# Reading the interface between a minibinder and a methyltransferase

The starting design is a 74-residue minibinder that sits against a type 11 methyltransferase from Methanoplanus, mainly through its fourth strand and second helix. The target sequence may represent one domain of the enzyme.

Target: MDKEEIIRFYDYVAEKEYSNWESGDILLPVTEEFMKILPDNPEILDLGCGLGHEAAMFARSGAKVTGIDFSRRSIETAREKVPECRFIKADFTDYPGITDKYDGIFSSGSLIHIPPEDLERVIFRLAENLKEGGYFLIIYQEGEEKYTSHMEIKGEETERIVYRYRRNVIRKSFEGAGFSFEKEIRLPAGLIITNWCGLIFRKR

Starting binder: MELRLSSGKRIRLDEGDDTVSVYFVDDDLTRRVPAPDYEPVLAEAEKRSGGDPSRAAELLAAYLRGDFSLSLAR

The two are predicted to dock like this:
């Protein structure tokens, strides 16, 4: 699986979704629940922010948001659609540049390309951007450890390796990185039926 | 079968023996879904529709779009 091929795929999807940006609100209830456990006017880091939908939701609720995504087209759209937030084109798994500490880290499906044996290390690095006692929300898909996603774009087949995780793997990776489990967050029914899970961890 | 999202965009389903092809027609994107992954989604849409086929179709379209959108997040 070629990193550049994955980036081109996400750039193409971002271009197609640009005209329908306003209808991207499936995670609104999740962002509302996350805001309830954070301080007033929290600072939030949005990992793999895509087109900025969740960043906009957080900002409307009073958060100061920084979004990170490696797709140039996603970042360009997010900056245009959500000018009140900060967006950085970067790969957060290899991003050395920000030493800021946030009240919350939000990760909706953004760890799905990370092999389970690397999860703890990546989470440990991300914990450096979280205040003591801060919260990390992860949305992941529970299931088989490894899955090849088959997609077709303009008649051309493409494949991405996507990791599904067992709950125990997620919990042990966060615990090994210095977090304690806080709670499971309720997702919309359509996401539960497709095995998406939302967990909140607290930095010790 | 053809479904509509609240945006007006169309989803066409082509149900094979082992896979369901989900065509996001207006986006020129296709996702192939194994039948065991698809069948529970359809069943949930039917259950929550209260027996209304129009409502079941709306829910199914929303569920398929939501799962697709999250699978694209990173």

The binder's fourth strand pairs with the target's backbone at Glu152. Its second helix lies against target residues including Leu191, Thr194 and Trp196, and its final residue, Arg74, reaches the target's Tyr10 and Phe70.

All structures and binding effects here come from computation rather than experiment. Each variant is compared with the baseline, the best design up to that point.

## 1. What does D67H+F68M+S71A do to the starting design?

The predicted effect is negative. These positions lie in the binder's second helix, where Asp67 hydrogen-bonds to the target's Trp196, Phe68 rests on Met151, and Ser71's backbone bonds to Arg160. The variant cannot be placed reliably on the target, so no replacement can be singled out.

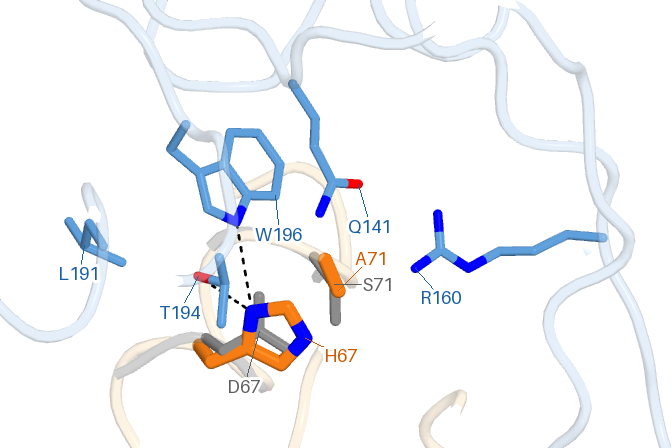
D67H and S71A near the target's Arg160, Thr194 and Trp196, with old side chains gray, new ones orange and target residues blue. Here and below, any dashes link polar atoms that lie close in one sampled model; the text follows the consensus of the predictions, so the two can differ.

## 2. How does S71A fare alone?

It is predicted to be damaging. Alanine lacks serine's hydroxyl but could still make the backbone bond to the target's Arg160. With the variant's position uncertain, the contacts do not explain the loss.

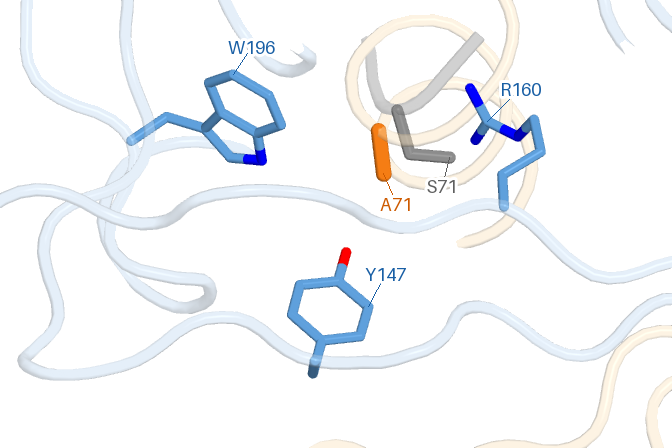
S71A beside the target's Tyr147, Arg160 and Trp196.

## 3. What follows from S7G+F68L+R74Q?

The combination is predicted to be tolerated, ranking about level, and the baseline stays. Binder loop residue 7 loses a marginal contact with the target's Asn20, Leu68 only grazes Met151, and Leu29 leaves Tyr12. Gln74 preserves arginine's packing on the target's Tyr10 and Phe70, suggesting that this contact needs no positive charge.

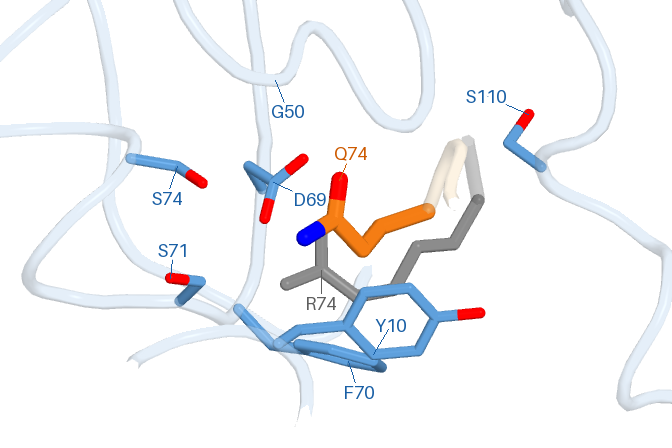
R74Q with the target's Tyr10, Asp69 and Phe70.

## 4. What happens with L29E?

This replacement is computed to be unfavorable. Leu29, on the binder's fourth strand, lies against the target's Tyr12 and Ile153. No dependable arrangement emerges for the variant, but a charged carboxylate probably suits these largely nonpolar neighbors poorly.

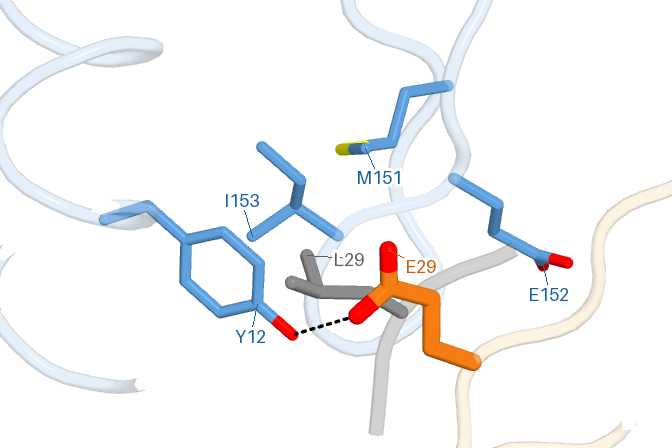
L29E near the target's Tyr12 and Ile153.

## 5. How does R32S+R74Y compare?

The pair brings a predicted loss. Arg32, on the binder's fourth strand, forms a salt bridge with the target's Glu157 that serine cannot make, while tyrosine puts a ring where flexible Arg74 meets Tyr10 and Phe70. The new placement is unresolved, and either change could be responsible.

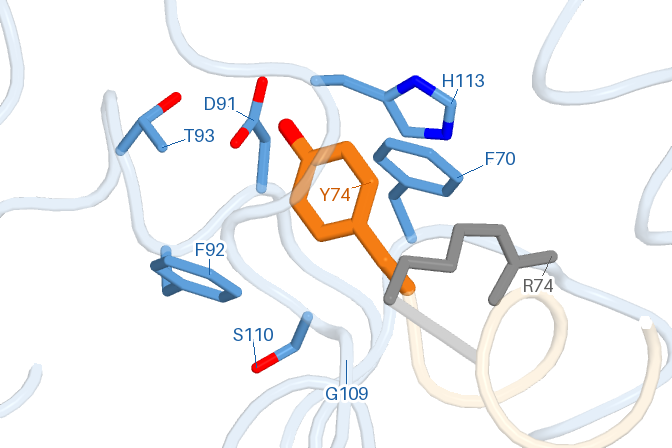
R74Y near the target's Phe70, Ser110 and His113.

## 6. What is the effect of A73L?

It is predicted to be harmful. Ala73, ending the binder's second helix, just brushes the target's Ser108, Gly109 and Ser110. Leucine may be too bulky here, although the modelled complex is too uncertain to show a clash.

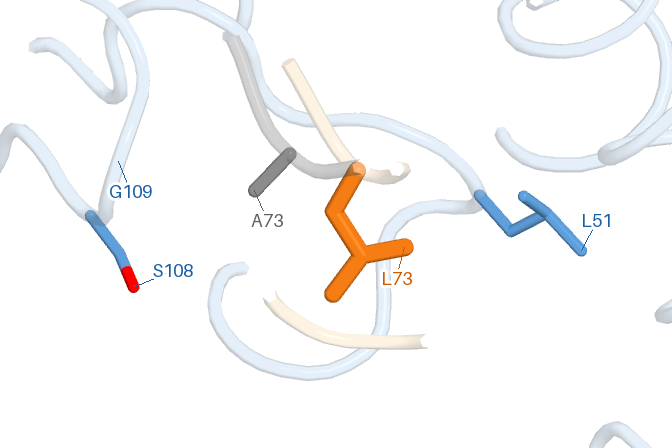
A73L beside the target's Leu51, Ser108 and Gly109.

## 7. Where does S49A+G66M+S69Y lead?

The predicted effect is positive, and this variant becomes the baseline. In the binder's second helix, Gly66 scarcely reaches the target, whereas Met66 packs against Ile26, Gly190 and Leu191. Ser69 has no consistent partner, but Tyr69 rests on the target's Ile26 and hydrogen-bonds to Glu54. The binder's Arg32 also gains a salt bridge to Glu152.

Position 49, in the first helix, makes no lasting contact either way. Covering more nonpolar surface plausibly explains the gain, though no replacement is tested alone.

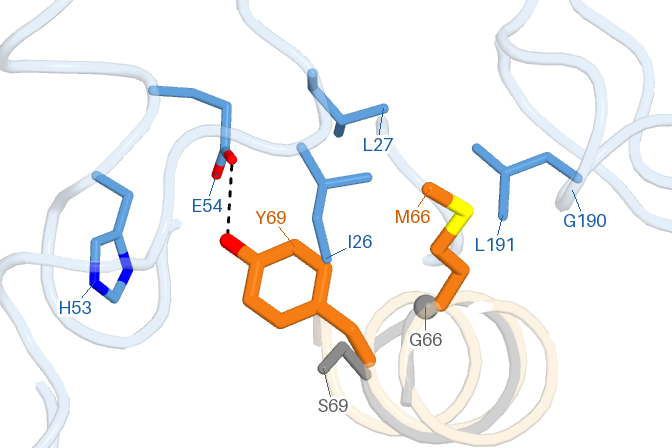
G66M and S69Y with the target's Ile26, Glu54, Gly190 and Leu191.

## 8. What does R31H+Y63L do?

A large loss is predicted. In the baseline, the binder's Arg31 skims the target strand from Ser149 to Met151, and Tyr63, in the second helix, covers Gly190. A flat ring may fit over glycine better than branched leucine does, but the variant's fit is undetermined and the two effects cannot be separated.

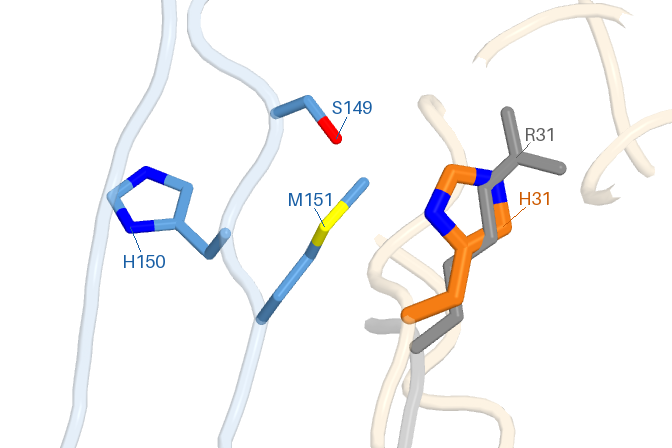
R31H alongside the target's Ser149, His150 and Met151.

## 9. How does L29F+M66R turn out?

It is computed to be strongly unfavorable, with no trustworthy placement. Phenylalanine enlarges the binder side chain beside the target's Tyr12 and Ile153, while arginine brings charge to Met66's nonpolar site at Ile26 and Leu191. Crowding, buried charge or both could be at work.

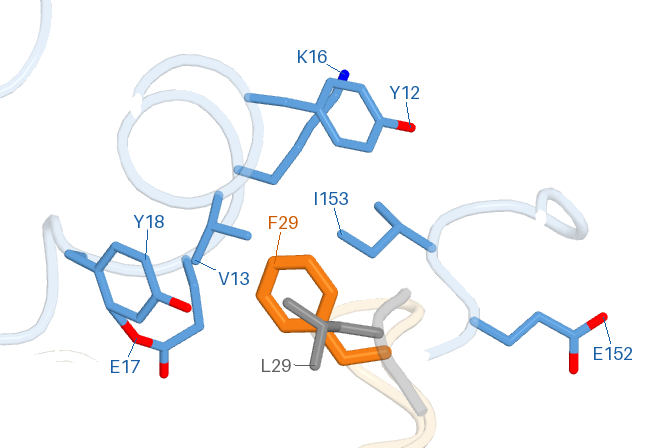
L29F near the target's Tyr12, Val13 and Ile153.

## 10. What comes of K9Y+R31D?

The predicted effect is negative. Lys9, on the binder's second strand, lies against the target's Asn20, and Arg31 lightly touches the Ser149 to Met151 stretch. Both replacements remove positive charge near several acidic target residues, which may matter, but the variant yields no reliable contacts to check.

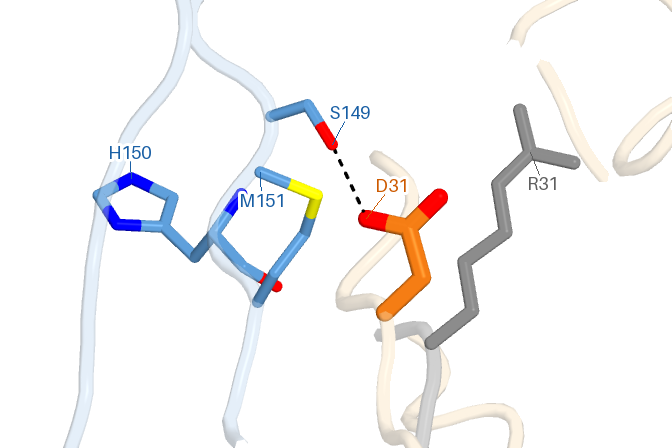
R31D beside the target's Ser149, His150 and Met151.

## 11. What about L29N+S71D?

The pair is predicted to be severely damaging. Asparagine makes the binder's contact with the target's Tyr12 and Ile153 polar, and aspartate adds charge where Ser71's backbone bonds to Arg160. Although aspartate might seem a natural partner for that arginine, no settled complex appears, and blame cannot be divided.

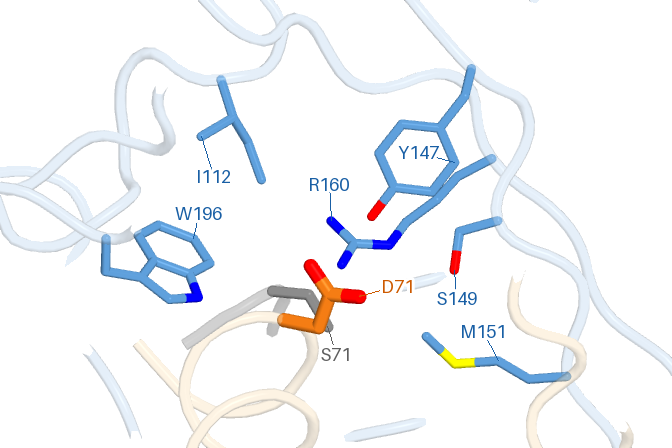
S71D among the target's Tyr147, Arg160 and Trp196.

## 12. How does D67H fare alone?

It gives a predicted loss. In the baseline, the binder's Asp67 hydrogen-bonds to the target's Gln141 and Trp196 and touches Thr194. A compact carboxylate can accept both bonds, a geometry histidine probably cannot match, though the variant's own contacts remain unclear.

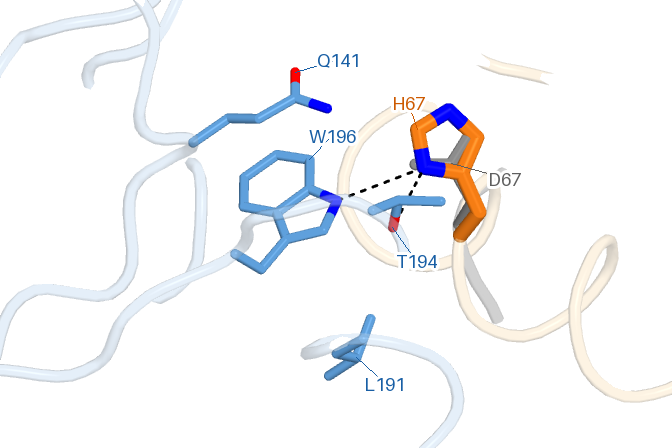
D67H with the target's Gln141, Thr194 and Trp196.

## 13. What changes with D27A+R31W?

This pair is predicted to be highly advantageous and becomes the baseline. In a binder loop, Ala27 keeps the backbone bond to the target's Tyr12 and the packing on Lys16, while removing a negative charge close to Glu17. Trp31 hydrogen-bonds to the target's Ser149, which arginine only brushes.

Elsewhere, the binder's Asp28, Asp37 and Val41 gain contacts with Lys154, Tyr147 and Ile193, respectively, while a few others lapse, including Met66 with Leu191. Relieved repulsion and the new bond may both contribute.

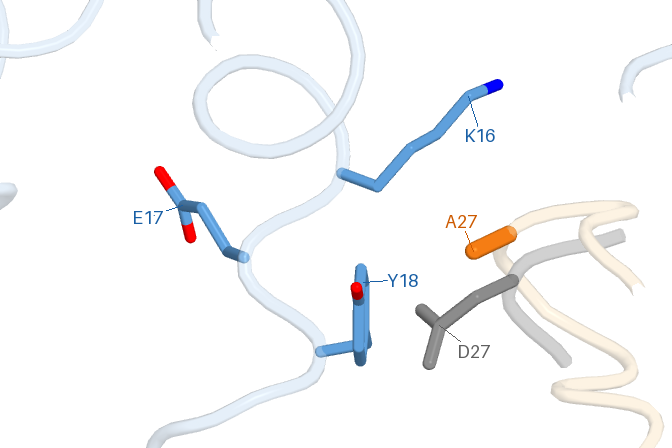
D27A near the target's Lys16, Glu17 and Tyr18.

## 14. What results from S71A+R74K?

The result is computed to be unfavorable. The binder's Ser71 now bonds to the target's Arg160 through both backbone and side chain, and Ala71 gives up these bonds to rest on Trp196. Arg74 packs on the target's Tyr10 and Phe70, bonds to Gly48's backbone and forms a salt bridge with Asp69; Lys74 turns instead to Glu54 and Ser108. The new contacts apparently do not compensate, consistent with the earlier loss from S71A alone.

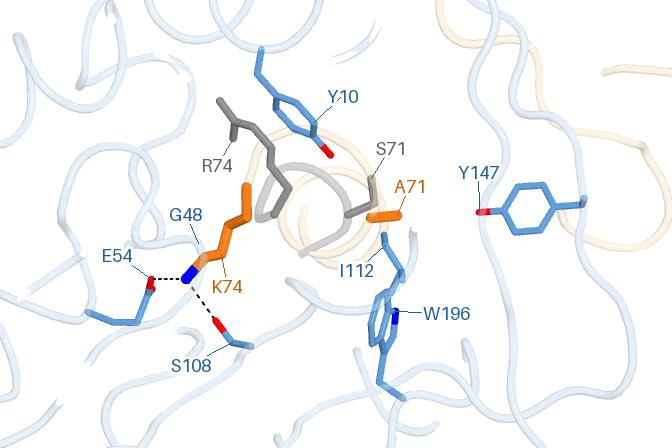
R74K and S71A with the target's Glu54, Ser108 and Trp196, the old binder laid onto the new pose.

## 15. How does A27R+R74L perform?

It is predicted to be very harmful. The binder shifts, and Arg27 forms a salt bridge with the target's Glu17 but loses the contacts with Tyr12 and Lys16. Leu74 merely grazes the target's Gly48 and Leu51, abandoning arginine's packing and polar bonds. One new salt bridge seems insufficient to offset these losses.

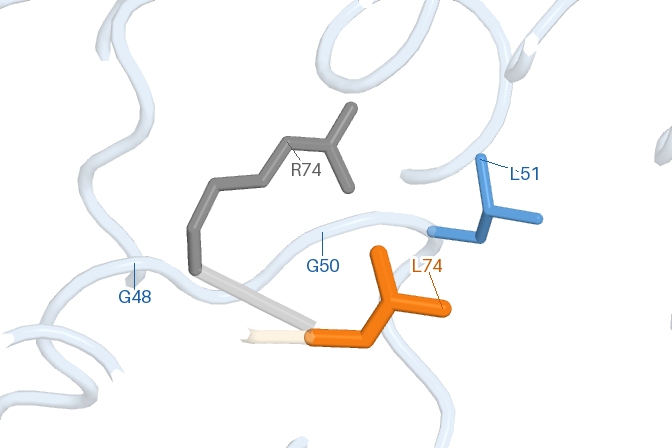
R74L near the target's Gly48 and Leu51, the old binder laid onto the new pose.

## 16. What does L72H do?

It brings a predicted gain and is carried forward. Leu72, in the binder's second helix, packs on the target's Phe9, Tyr10 and Val13. His72 keeps Tyr10, reaches Ser149, Met151 and Arg160, and hydrogen-bonds to Ser149. A polar ring probably suits this mixed surface because it can both pack and bond.

The binder's Arg48, Met66 and Tyr69 also pick up Ile193, Leu191 and His53, respectively, while Asp37 loses Tyr147 and Arg74 leaves Tyr10.

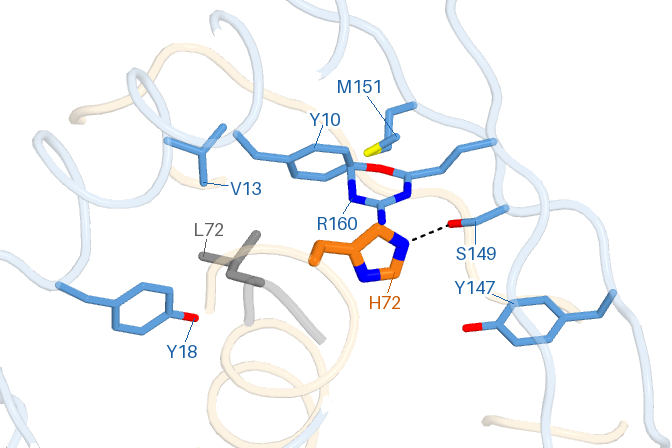
L72H among the target's Tyr10, Ser149, Met151 and Arg160.

## The resulting design

The best design carries D27A+R31W+S49A+G66M+S69Y+L72H. Its predicted binding is far better than the starting design's, and its interface is modelled with confidence.

Final binder: MELRLSSGKRIRLDEGDDTVSVYFVDADLTWRVPAPDYEPVLAEAEKRAGGDPSRAAELLAAYLRMDFYLSHAR

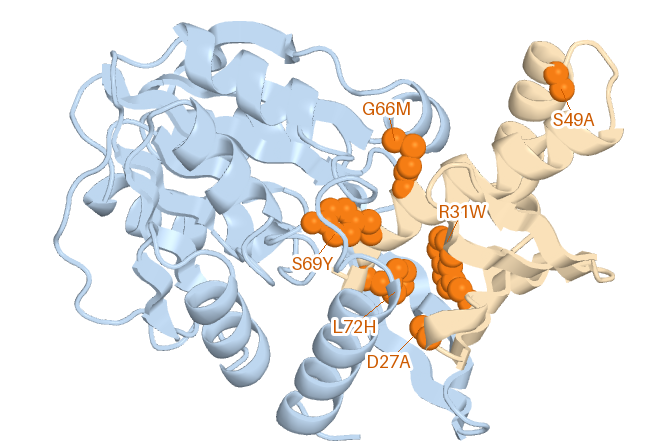
The final complex, with the target pale blue, the binder pale orange and side chains that differ from the start as orange spheres.

## What this target wants from a binder

The predictions favor a binder strand paired with the target from His150 to Lys154, carrying leucine at 29 against Ile153, tryptophan at 31 bonding to Ser149, and arginine at 32 facing Glu152 and Glu157. Small, neutral alanine suits binder position 27.

Along the second helix, they favor Tyr63, Met66, Tyr69 and Leu70 covering the target's largely nonpolar surface around Ile26, Gly190 and Leu191. Binder position 67 prefers aspartate for Gln141 and Trp196, and 72 prefers histidine for Ser149. Serine is favored over alanine at 71, although its bonds to Arg160 are absent from the final model. Arg74 ends up forming salt bridges with the target's Asp46 and Glu54, though glutamine is tolerated there in one early combination.

The predictions argue against glutamate at binder position 29, histidine at 67 and leucine's bulk at 73. Less certainly, because the evidence comes from combined replacements, they discourage negative charge at 27 or 31, positive charge at 66, and leucine or tyrosine at 74.